# A helical minibinder against a DjlA N-terminal domain-containing protein

An arginine stands out from one helix of this site, offering a positive charge beside a patch of leucines. It belongs to the target, a co-chaperone DjlA N-terminal domain-containing protein from Chromatiaceae, and the binder is a 78-residue miniprotein. All structures and binding effects described here come from prediction, and none has been measured.

Target sequence: MSTLELTPYPDNSAEALLRVITLFIVSDGEVADGEVEILDDLGVFETLGVDHNRFAEVFDAYCDDLIAHAGTSRYVGLNDLEWIDAVLAPVTEVSRRRMLARVLLLVARADGHFADSELAIYRRILERWEIDLDSLAEAD

Starting binder sequence: NDESKKEIAKLFSEIFEYLFELLDKLEELLEEADDENKEKIKRIIRRIRRALSALADAYLDFLEKIEKEEAEERRRRQ

Predicted starting complex, target first:
Amino acid sequence: MSTLELTPYPDNSAEALLRVITLFIVSDGEVADGEVEILDDLGVFETLGVDHNRFAEVFDAYCDDLIAHAGTSRYVGLNDLEWIDAVLAPVTEVSRRRMLARVLLLVARADGHFADSELAIYRRILERWEIDLDSLAEAD
Amino acid sequence: NDESKKEIAKLFSEIFEYLFELLDKLEELLEEADDENKEKIKRIIRRIRRALSALADAYLDFLEKIEKEEAEERRRRQ
């Protein structure tokens, strides 16, 4: 039943990738204003072929799914590895995994460095997606 | 040059992995620690997290630098 608490997106879809970004930016329970501007400045929406309205829809669906998963609280399950793994699972292509690994570093820098929760999630991403960080220096 | 860039990227990757492993061990120790040692371990964890943030920032600077250098070289060859 755990996977039924997530909105179903096709594997490697723009929505699946945007949800990983959403997981990352809401992980500490504080959402900074301007996250949409950061993603737009980084070219994420253009790369994925979506607009910021679609991101808002993915963001809202994620928050609803998280509330349904966590019960009555808007509790972010940062140590809930099953939840995190379920969010990561639809992203299977190596190129999309590497792109997100780079994008998330840029988001963390724009926010003023890694929050503790962002670091924990980033580390899980590297493990689950089997990313060696040196691969980010290789040609696209 | 390309060989030096790969060596620097590998060094960054190895340092990240080392610090992640150290955090794992410290978090395990934290679960078993008494009150006094818990606070000491928490301080060490915070310093390592700050180091990881600084390392990530430095790695991004490195990646941006090599991308700029490659773009400049392409322009000069034209």

That arginine is R109. Throughout the prose, residues numbered above 100 are the target's, and lower numbers are the binder's. The binder's second helix starts with D57, D61 and E64 salt-bridged to R109, E67 paired with R102, and L60 against L105 and L106. Its first helix lies along R123, L133 and D134. Each variant is built on the best design so far, the current lead, and compared with it.

## R49->Y, E67->D, K68->R and E70->R

This set of mutations is computed to be strongly favorable. Y49 gives up the arginine's salt bridge to D116 but still packs against D116 and L119. The shorter D67 keeps the pairing with R102. R70 hydrogen bonds to the A137 backbone and rests on A139, where the glutamate had no steady contact, while position 68 stays out of the interface. The tyrosine ring and the new reach of R70 may both help, though this variant cannot divide the credit. All four mutations enter the current lead.

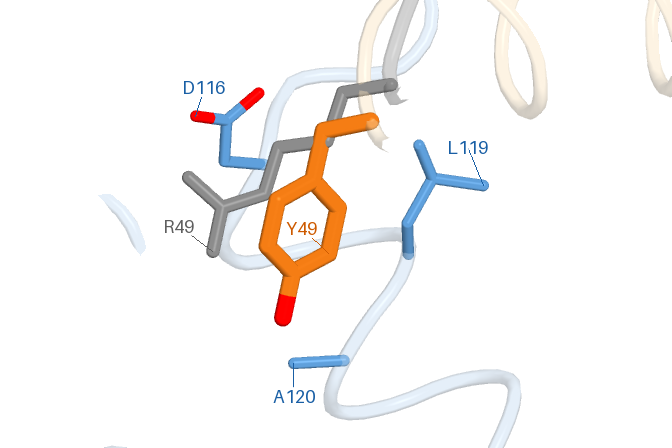
R49->Y beside target D116, L119 and A120, with the old side chain gray, the new one orange and target residues blue. Only one of the repeated predictions is pictured each time, with dashes for its possible hydrogen bonds; the text counts only contacts that most of the models share.

## L63->A and D67->K

The pair is computed to be strongly unfavorable. In the current lead, L63 packs against R102, L136 and A137, and D67 pairs with R102. The variant cannot be placed confidently on the target, so its contacts are unknown. Alanine would remove most of that packing, and lysine would put like charges together. Neither is kept.

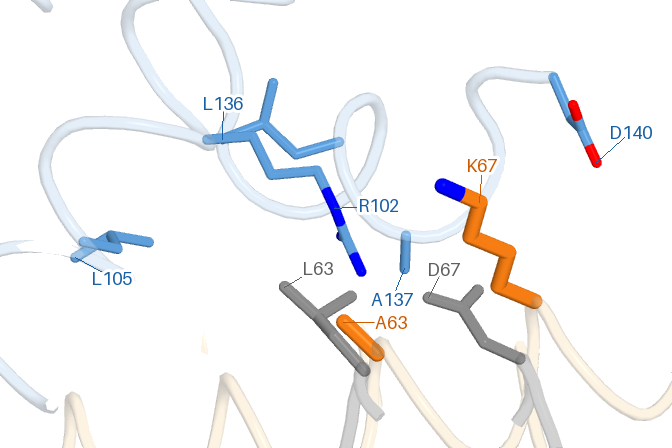
L63->A and D67->K with target R102, L105, L136, A137 and D140.

## F20->Y

On its own, F20->Y is computed to be favorable. The ring still lies against R123, and the backbone hydrogen bond with that residue remains. Tyrosine adds a hydrogen bond to the L119 backbone, which plausibly outweighs the loss of backbone hydrogen bonds between S53 and F114 and between D57 and R109. Y20 joins the current lead.

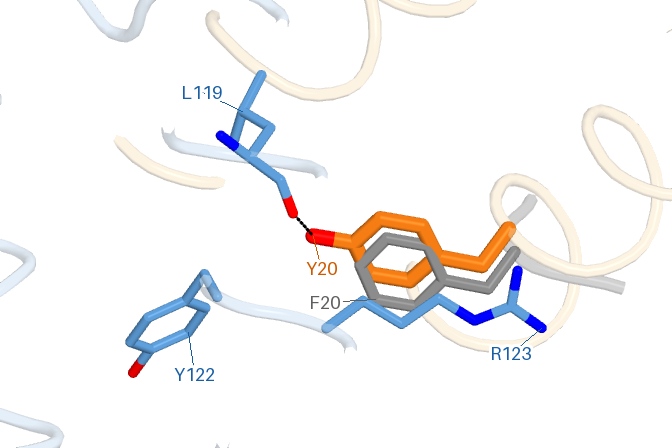
F20->Y with target L119, Y122 and R123.

## Y20->W and L60->V

Together, these mutations are computed to be favorable. W20 loses the tyrosine's hydrogen bonds, but its broader ring reaches L126 as well as R123. The smaller V60 leaves L106 and stays against L105 and R109. The S53 and D57 hydrogen bonds return, and D57 now packs on R109, although L63 slips off L136. Wider ring coverage or a closer fit of the second helix could explain the gain. Both mutations carry forward.

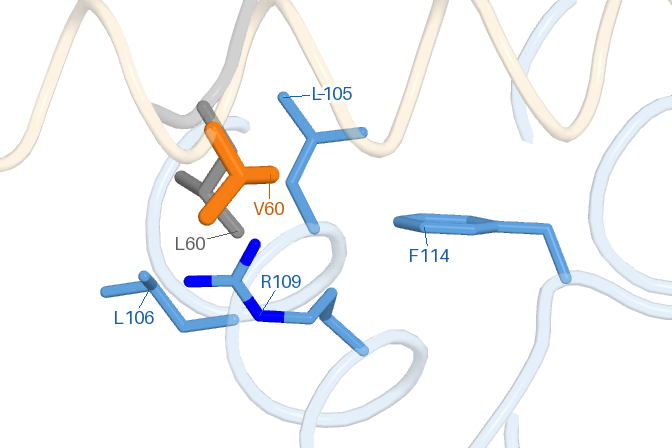
L60->V with target L105, L106, R109 and F114.

## W20->F and Y49->R

Restoring these two starting residues is computed to be strongly unfavorable. F20 touches L119 and R123 but no longer reaches L126. R49 recovers its salt bridge to D116 while losing L119. Extra packing by Y59, V60 and L63 apparently cannot make up for giving up the tryptophan and tyrosine rings, and the current lead stands.

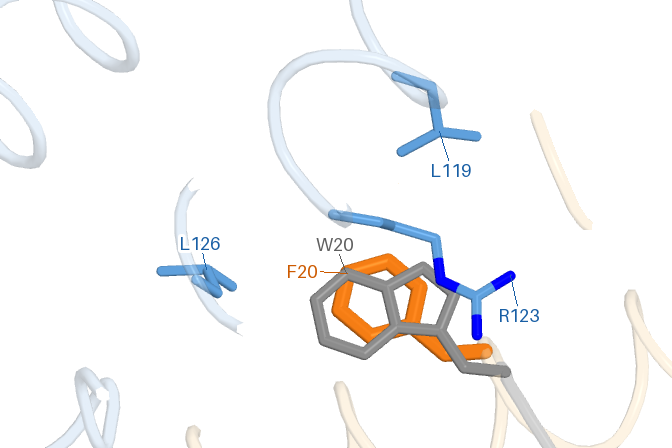
W20->F with target L119, R123 and L126.

## A9->Q, D61->K, E64->V and D67->N

This combination is computed to be strongly unfavorable and is dropped. No reliable arrangement of the complex emerges. The mutations remove acids that pair with R109 and R102, bring a positive charge near R109, and enlarge the alanine that sits against D134. Lost charge complementarity is a reasonable suspect, but no single cause is isolated.

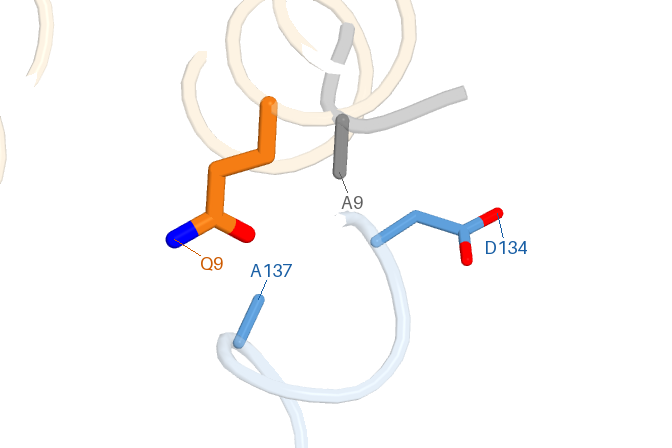
A9->Q with target D134 and A137.

## F16->L, E21->I, Y49->R and Y59->W

The variant is computed to be strongly unfavorable. L16 only grazes L133, where phenylalanine packed, and R49 loses L119. W59 spreads across L105, L133 and D134 but lacks the tyrosine's hydrogen bond to the L133 backbone. Position 21 remains marginal. L52 also leaves L119 and E64 loses its bridge to R109, suggesting a disturbance along much of the second helix. Nothing is retained.

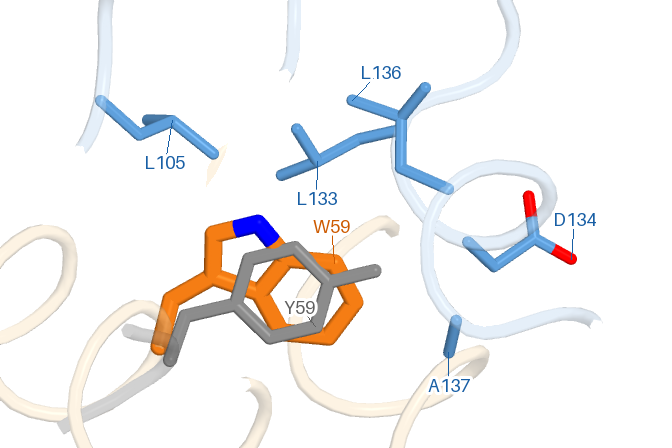
Y59->W with target L105, L133, D134, L136 and A137.

## A9->E and L63->W

These two enlargements are computed to be strongly unfavorable. With no trustworthy model of the complex, only the old contacts offer clues. Glutamate would bring negative charge to D134, and tryptophan may be too bulky for the place L63 fills between R102 and A137. The current lead is unchanged.

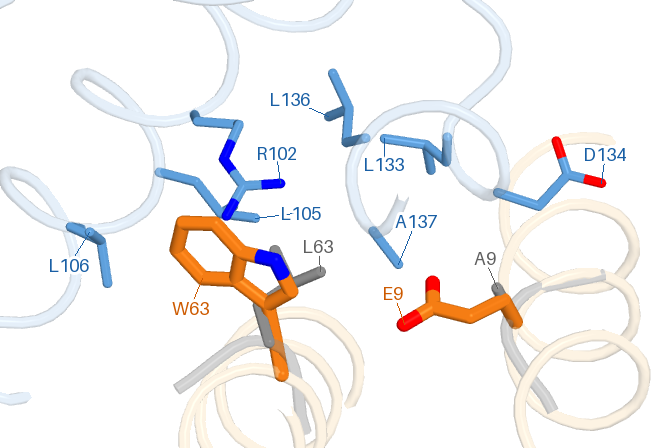
L63->W and A9->E with target R102, L105, L106, L133, D134, L136 and A137.

## S13->A

Removing this hydroxyl is computed to be neutral. Alanine packs against D134 just as serine does, so the hydroxyl seems to contribute little. The current lead keeps S13.

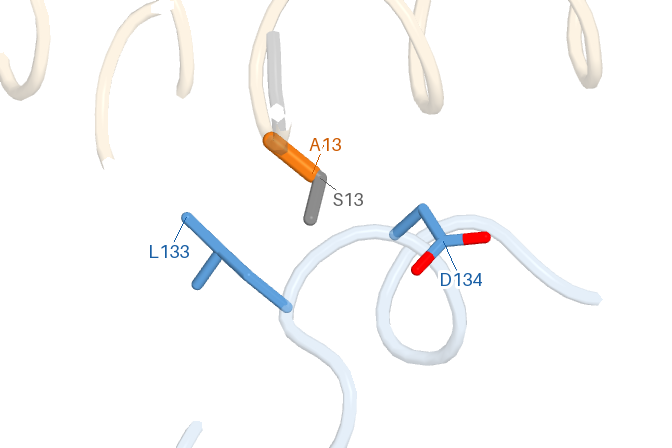
S13->A with target L133 and D134.

## A9->E

Even alone, A9->E is computed to be strongly unfavorable. The glutamate keeps contact with D134 and adds packing and a backbone hydrogen bond at A137. Elsewhere, however, L52 loses L119 and R70 loses A139. A longer, acidic side chain beside D134 may push the binder out of position, so new local contacts need not mean a better interface. A9 stays.

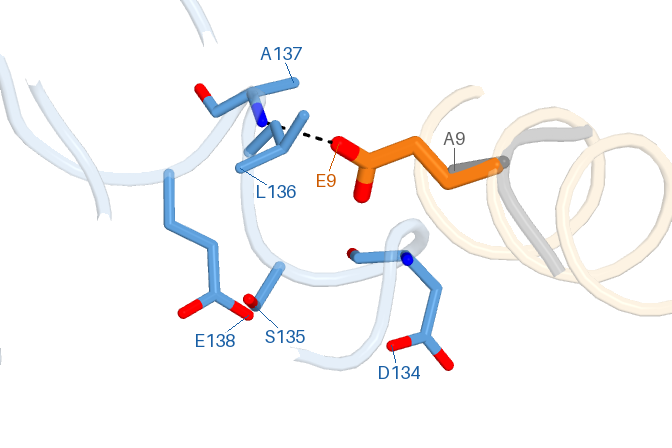
A9->E with target D134, S135, L136, A137 and E138.

## K10->P, F16->L, D57->S and D61->E

This group is computed to be strongly unfavorable. D57 had a salt bridge, a backbone hydrogen bond and packing with R109, whereas S57 merely brushes G112 and F114. E61 keeps its charge but finds no steady partner. L16 holds on to L133 this time, and P10 packs on D134, though proline tends to disrupt a helix. The weakened hold on R109 and the proline are both plausible causes, and the variant is set aside.

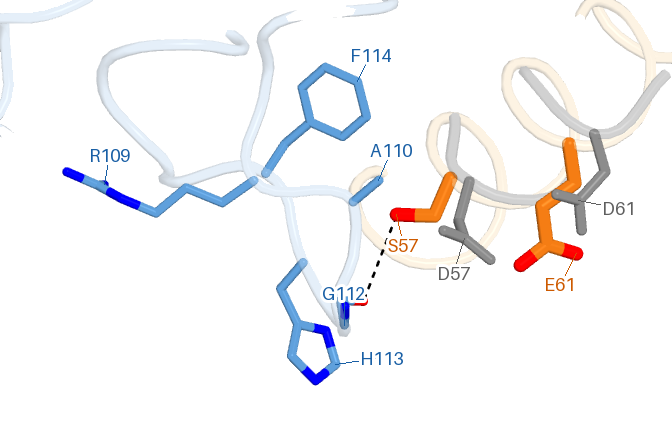
D57->S and D61->E with target R109, A110, G112, H113 and F114.

## W20->F and V60->I

Conservative as they look, these mutations are computed to be strongly unfavorable. F20 again falls short of L126. I60 has the same partners as valine, L105 and R109, but nearby L63 trades R102 for L136 and E64 leaves L106. The smaller ring may cover too little, or the extra methyl group at position 60 may shift the helix. W20 and V60 remain.

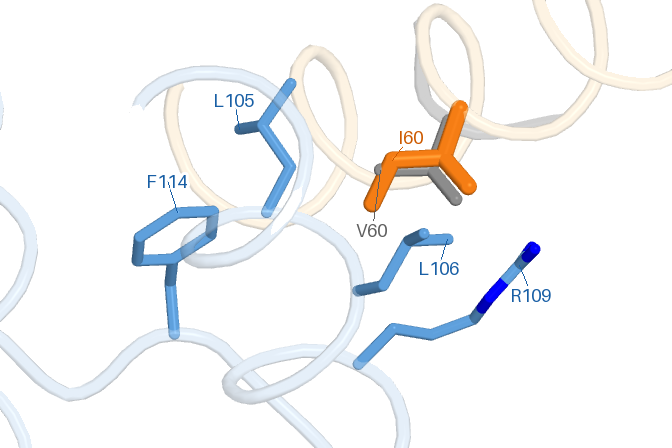
V60->I with target L105, L106, R109 and F114.

## S53->D and I66->V

The net effect is computed to be neutral. D53 preserves the hydrogen bond to the F114 backbone and adds packing on H113 and F114. V66 withdraws to a faint contact with A137, while L63 regains L136. Either both positions are tolerant or their effects cancel. The current lead does not change.

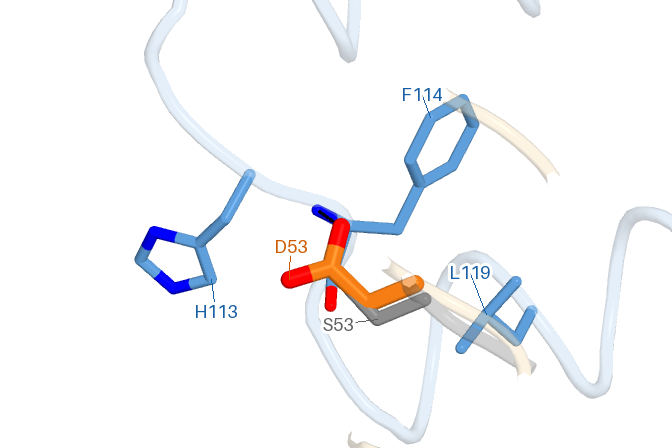
S53->D with target H113, F114 and L119.

## A9->G, K10->Y, A56->G and D67->Y

Taken together, the four are computed to be strongly unfavorable. The glycines all but lose the alanines' contacts with D134 and F114, and may also loosen the helices. Y10 is as peripheral as the lysine. Y67 packs on R102 and hydrogen bonds to the L136 backbone, but cannot form the old salt bridge. D57 also loses its bridge to R109. None of these mutations is adopted.

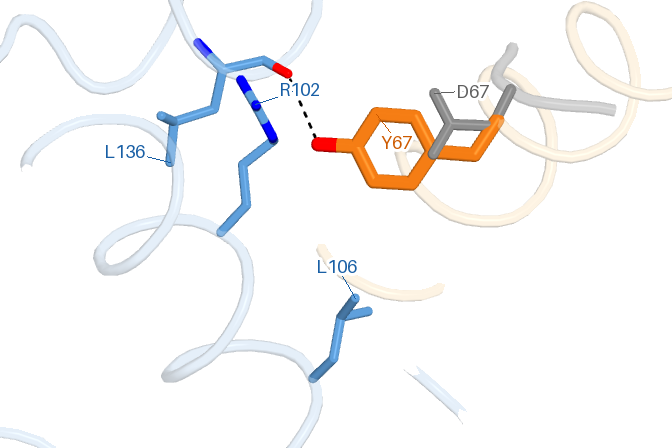
D67->Y with target R102, L106 and L136.

## E21->Q and Y49->K

This pair is computed to be unfavorable. E21 only skims R123, and Q21 has no lasting contact. K49 forms a salt bridge with D116 but gives up L119, which makes it the likelier cause. The current lead keeps both of its residues.

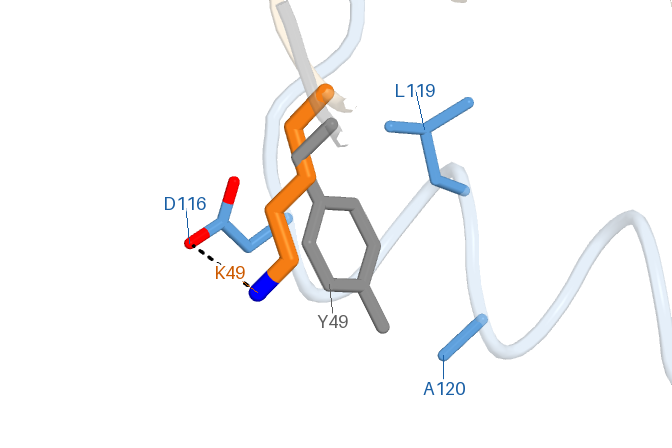
Y49->K with target D116, L119 and A120.

## F16->M

Methionine here is computed to be neutral. It makes much lighter contact with L133 than phenylalanine does. Elsewhere W20 gains a backbone hydrogen bond with R123 and L63 loses R102. Close packing at position 16 therefore seems dispensable, but with no gain, F16 stays.

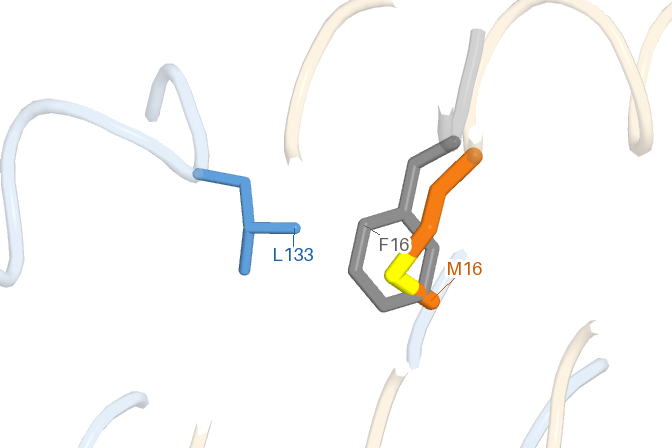
F16->M with target L133.

## K10->F, D24->E, L63->V and D67->R

The result is computed to be strongly unfavorable. F10 remains at the fringe of D134, and the longer E24 loses the salt bridge to R123. V63 keeps A137 but misses R102. R67 finds a salt bridge with D140, yet places its positive charge next to R102. E64 also loses its bridge to R109. Poorer pairing with the target's arginines probably outweighs the new bridge, and the variant is discarded.

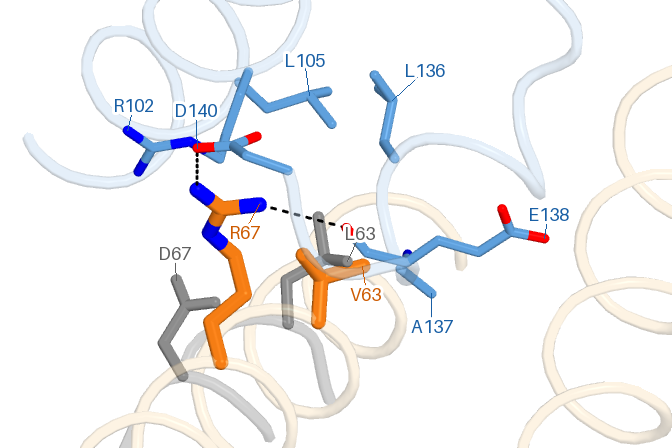
L63->V and D67->R with target R102, L105, L136, A137, E138 and D140.

## Y49->K

By itself, Y49->K is computed to be unfavorable. Lysine again pairs with D116 and leaves L119, and D57 loses its backbone hydrogen bond with R109. This mutation is thus enough to account for the earlier result with E21->Q. A flat ring across D116 and L119 appears to be worth more than a flexible side chain in an exposed salt bridge. Y49 is retained.

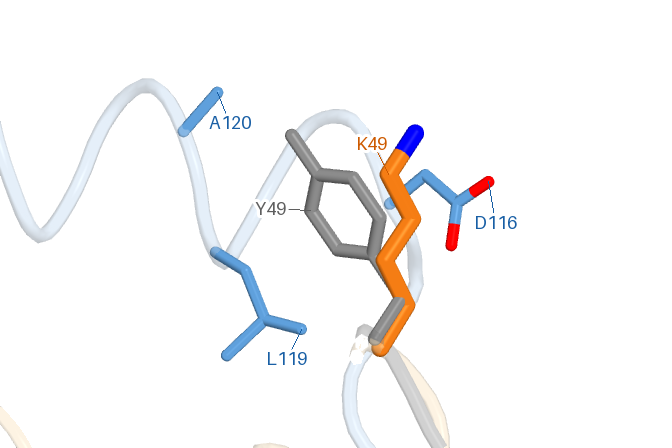
Y49->K with target D116, L119 and A120.

## S53->P, L63->I, E64->R and I66->F

These mutations are computed to be strongly unfavorable, and the binder's position on the target becomes uncertain. Proline could distort the second helix where S53 bonds to F114, and R64 would face R109 with the same charge. I63 and F66 would reshape the packing around A137. Their separate effects are unknown, and none is kept.

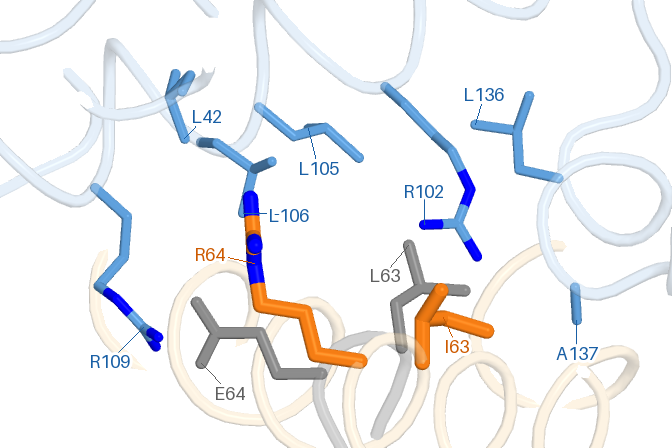
E64->R and L63->I, with the variant laid onto the earlier design's pose, among target L42, R102, L105, L106, R109, L136 and A137.

## The best design

The best design is the variant that introduced Y20->W and L60->V. Relative to the start, it carries F20->W, R49->Y, L60->V, E67->D, K68->R and E70->R. It is computed to be strongly favorable by comparison, with a confidently predicted interface.

Final binder sequence: NDESKKEIAKLFSEIFEYLWELLDKLEELLEEADDENKEKIKRIIRRIYRALSALADAYVDFLEKIDRERAEERRRRQ

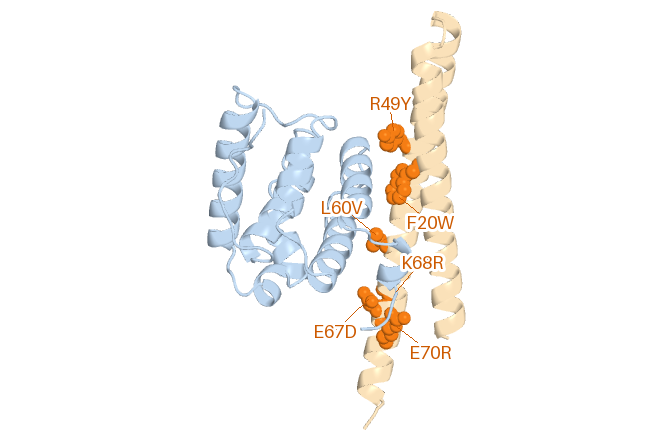
The whole final complex, with the target pale blue, the binder pale orange and side chains that differ from the start as orange spheres.

## What this target wants from a binder

The predictions favor acids facing the target's arginines: D57, D61 and E64 around R109, D67 at R102, and D24 at R123. They also favor large aromatic side chains, with W20 across R123 and L126 and Y49 across D116 and L119. Compact hydrophobic residues suit the middle of the second helix, with V60 against L105 and L63 between R102 and A137. Y59 and R70 add hydrogen bonds to the target backbone, and alanine fits beside D134 at position 9. Positions 13 and 16, and probably 53 and 66, allow modest changes.

The clearest things to avoid, each tested alone, are glutamate at position 9 and lysine in place of Y49. The predictions also argue against positive charge facing R102 or R109, replacing L63, returning to phenylalanine at position 20, and putting proline or glycine in the contacting helices, although that evidence comes mostly from mutations made in combination.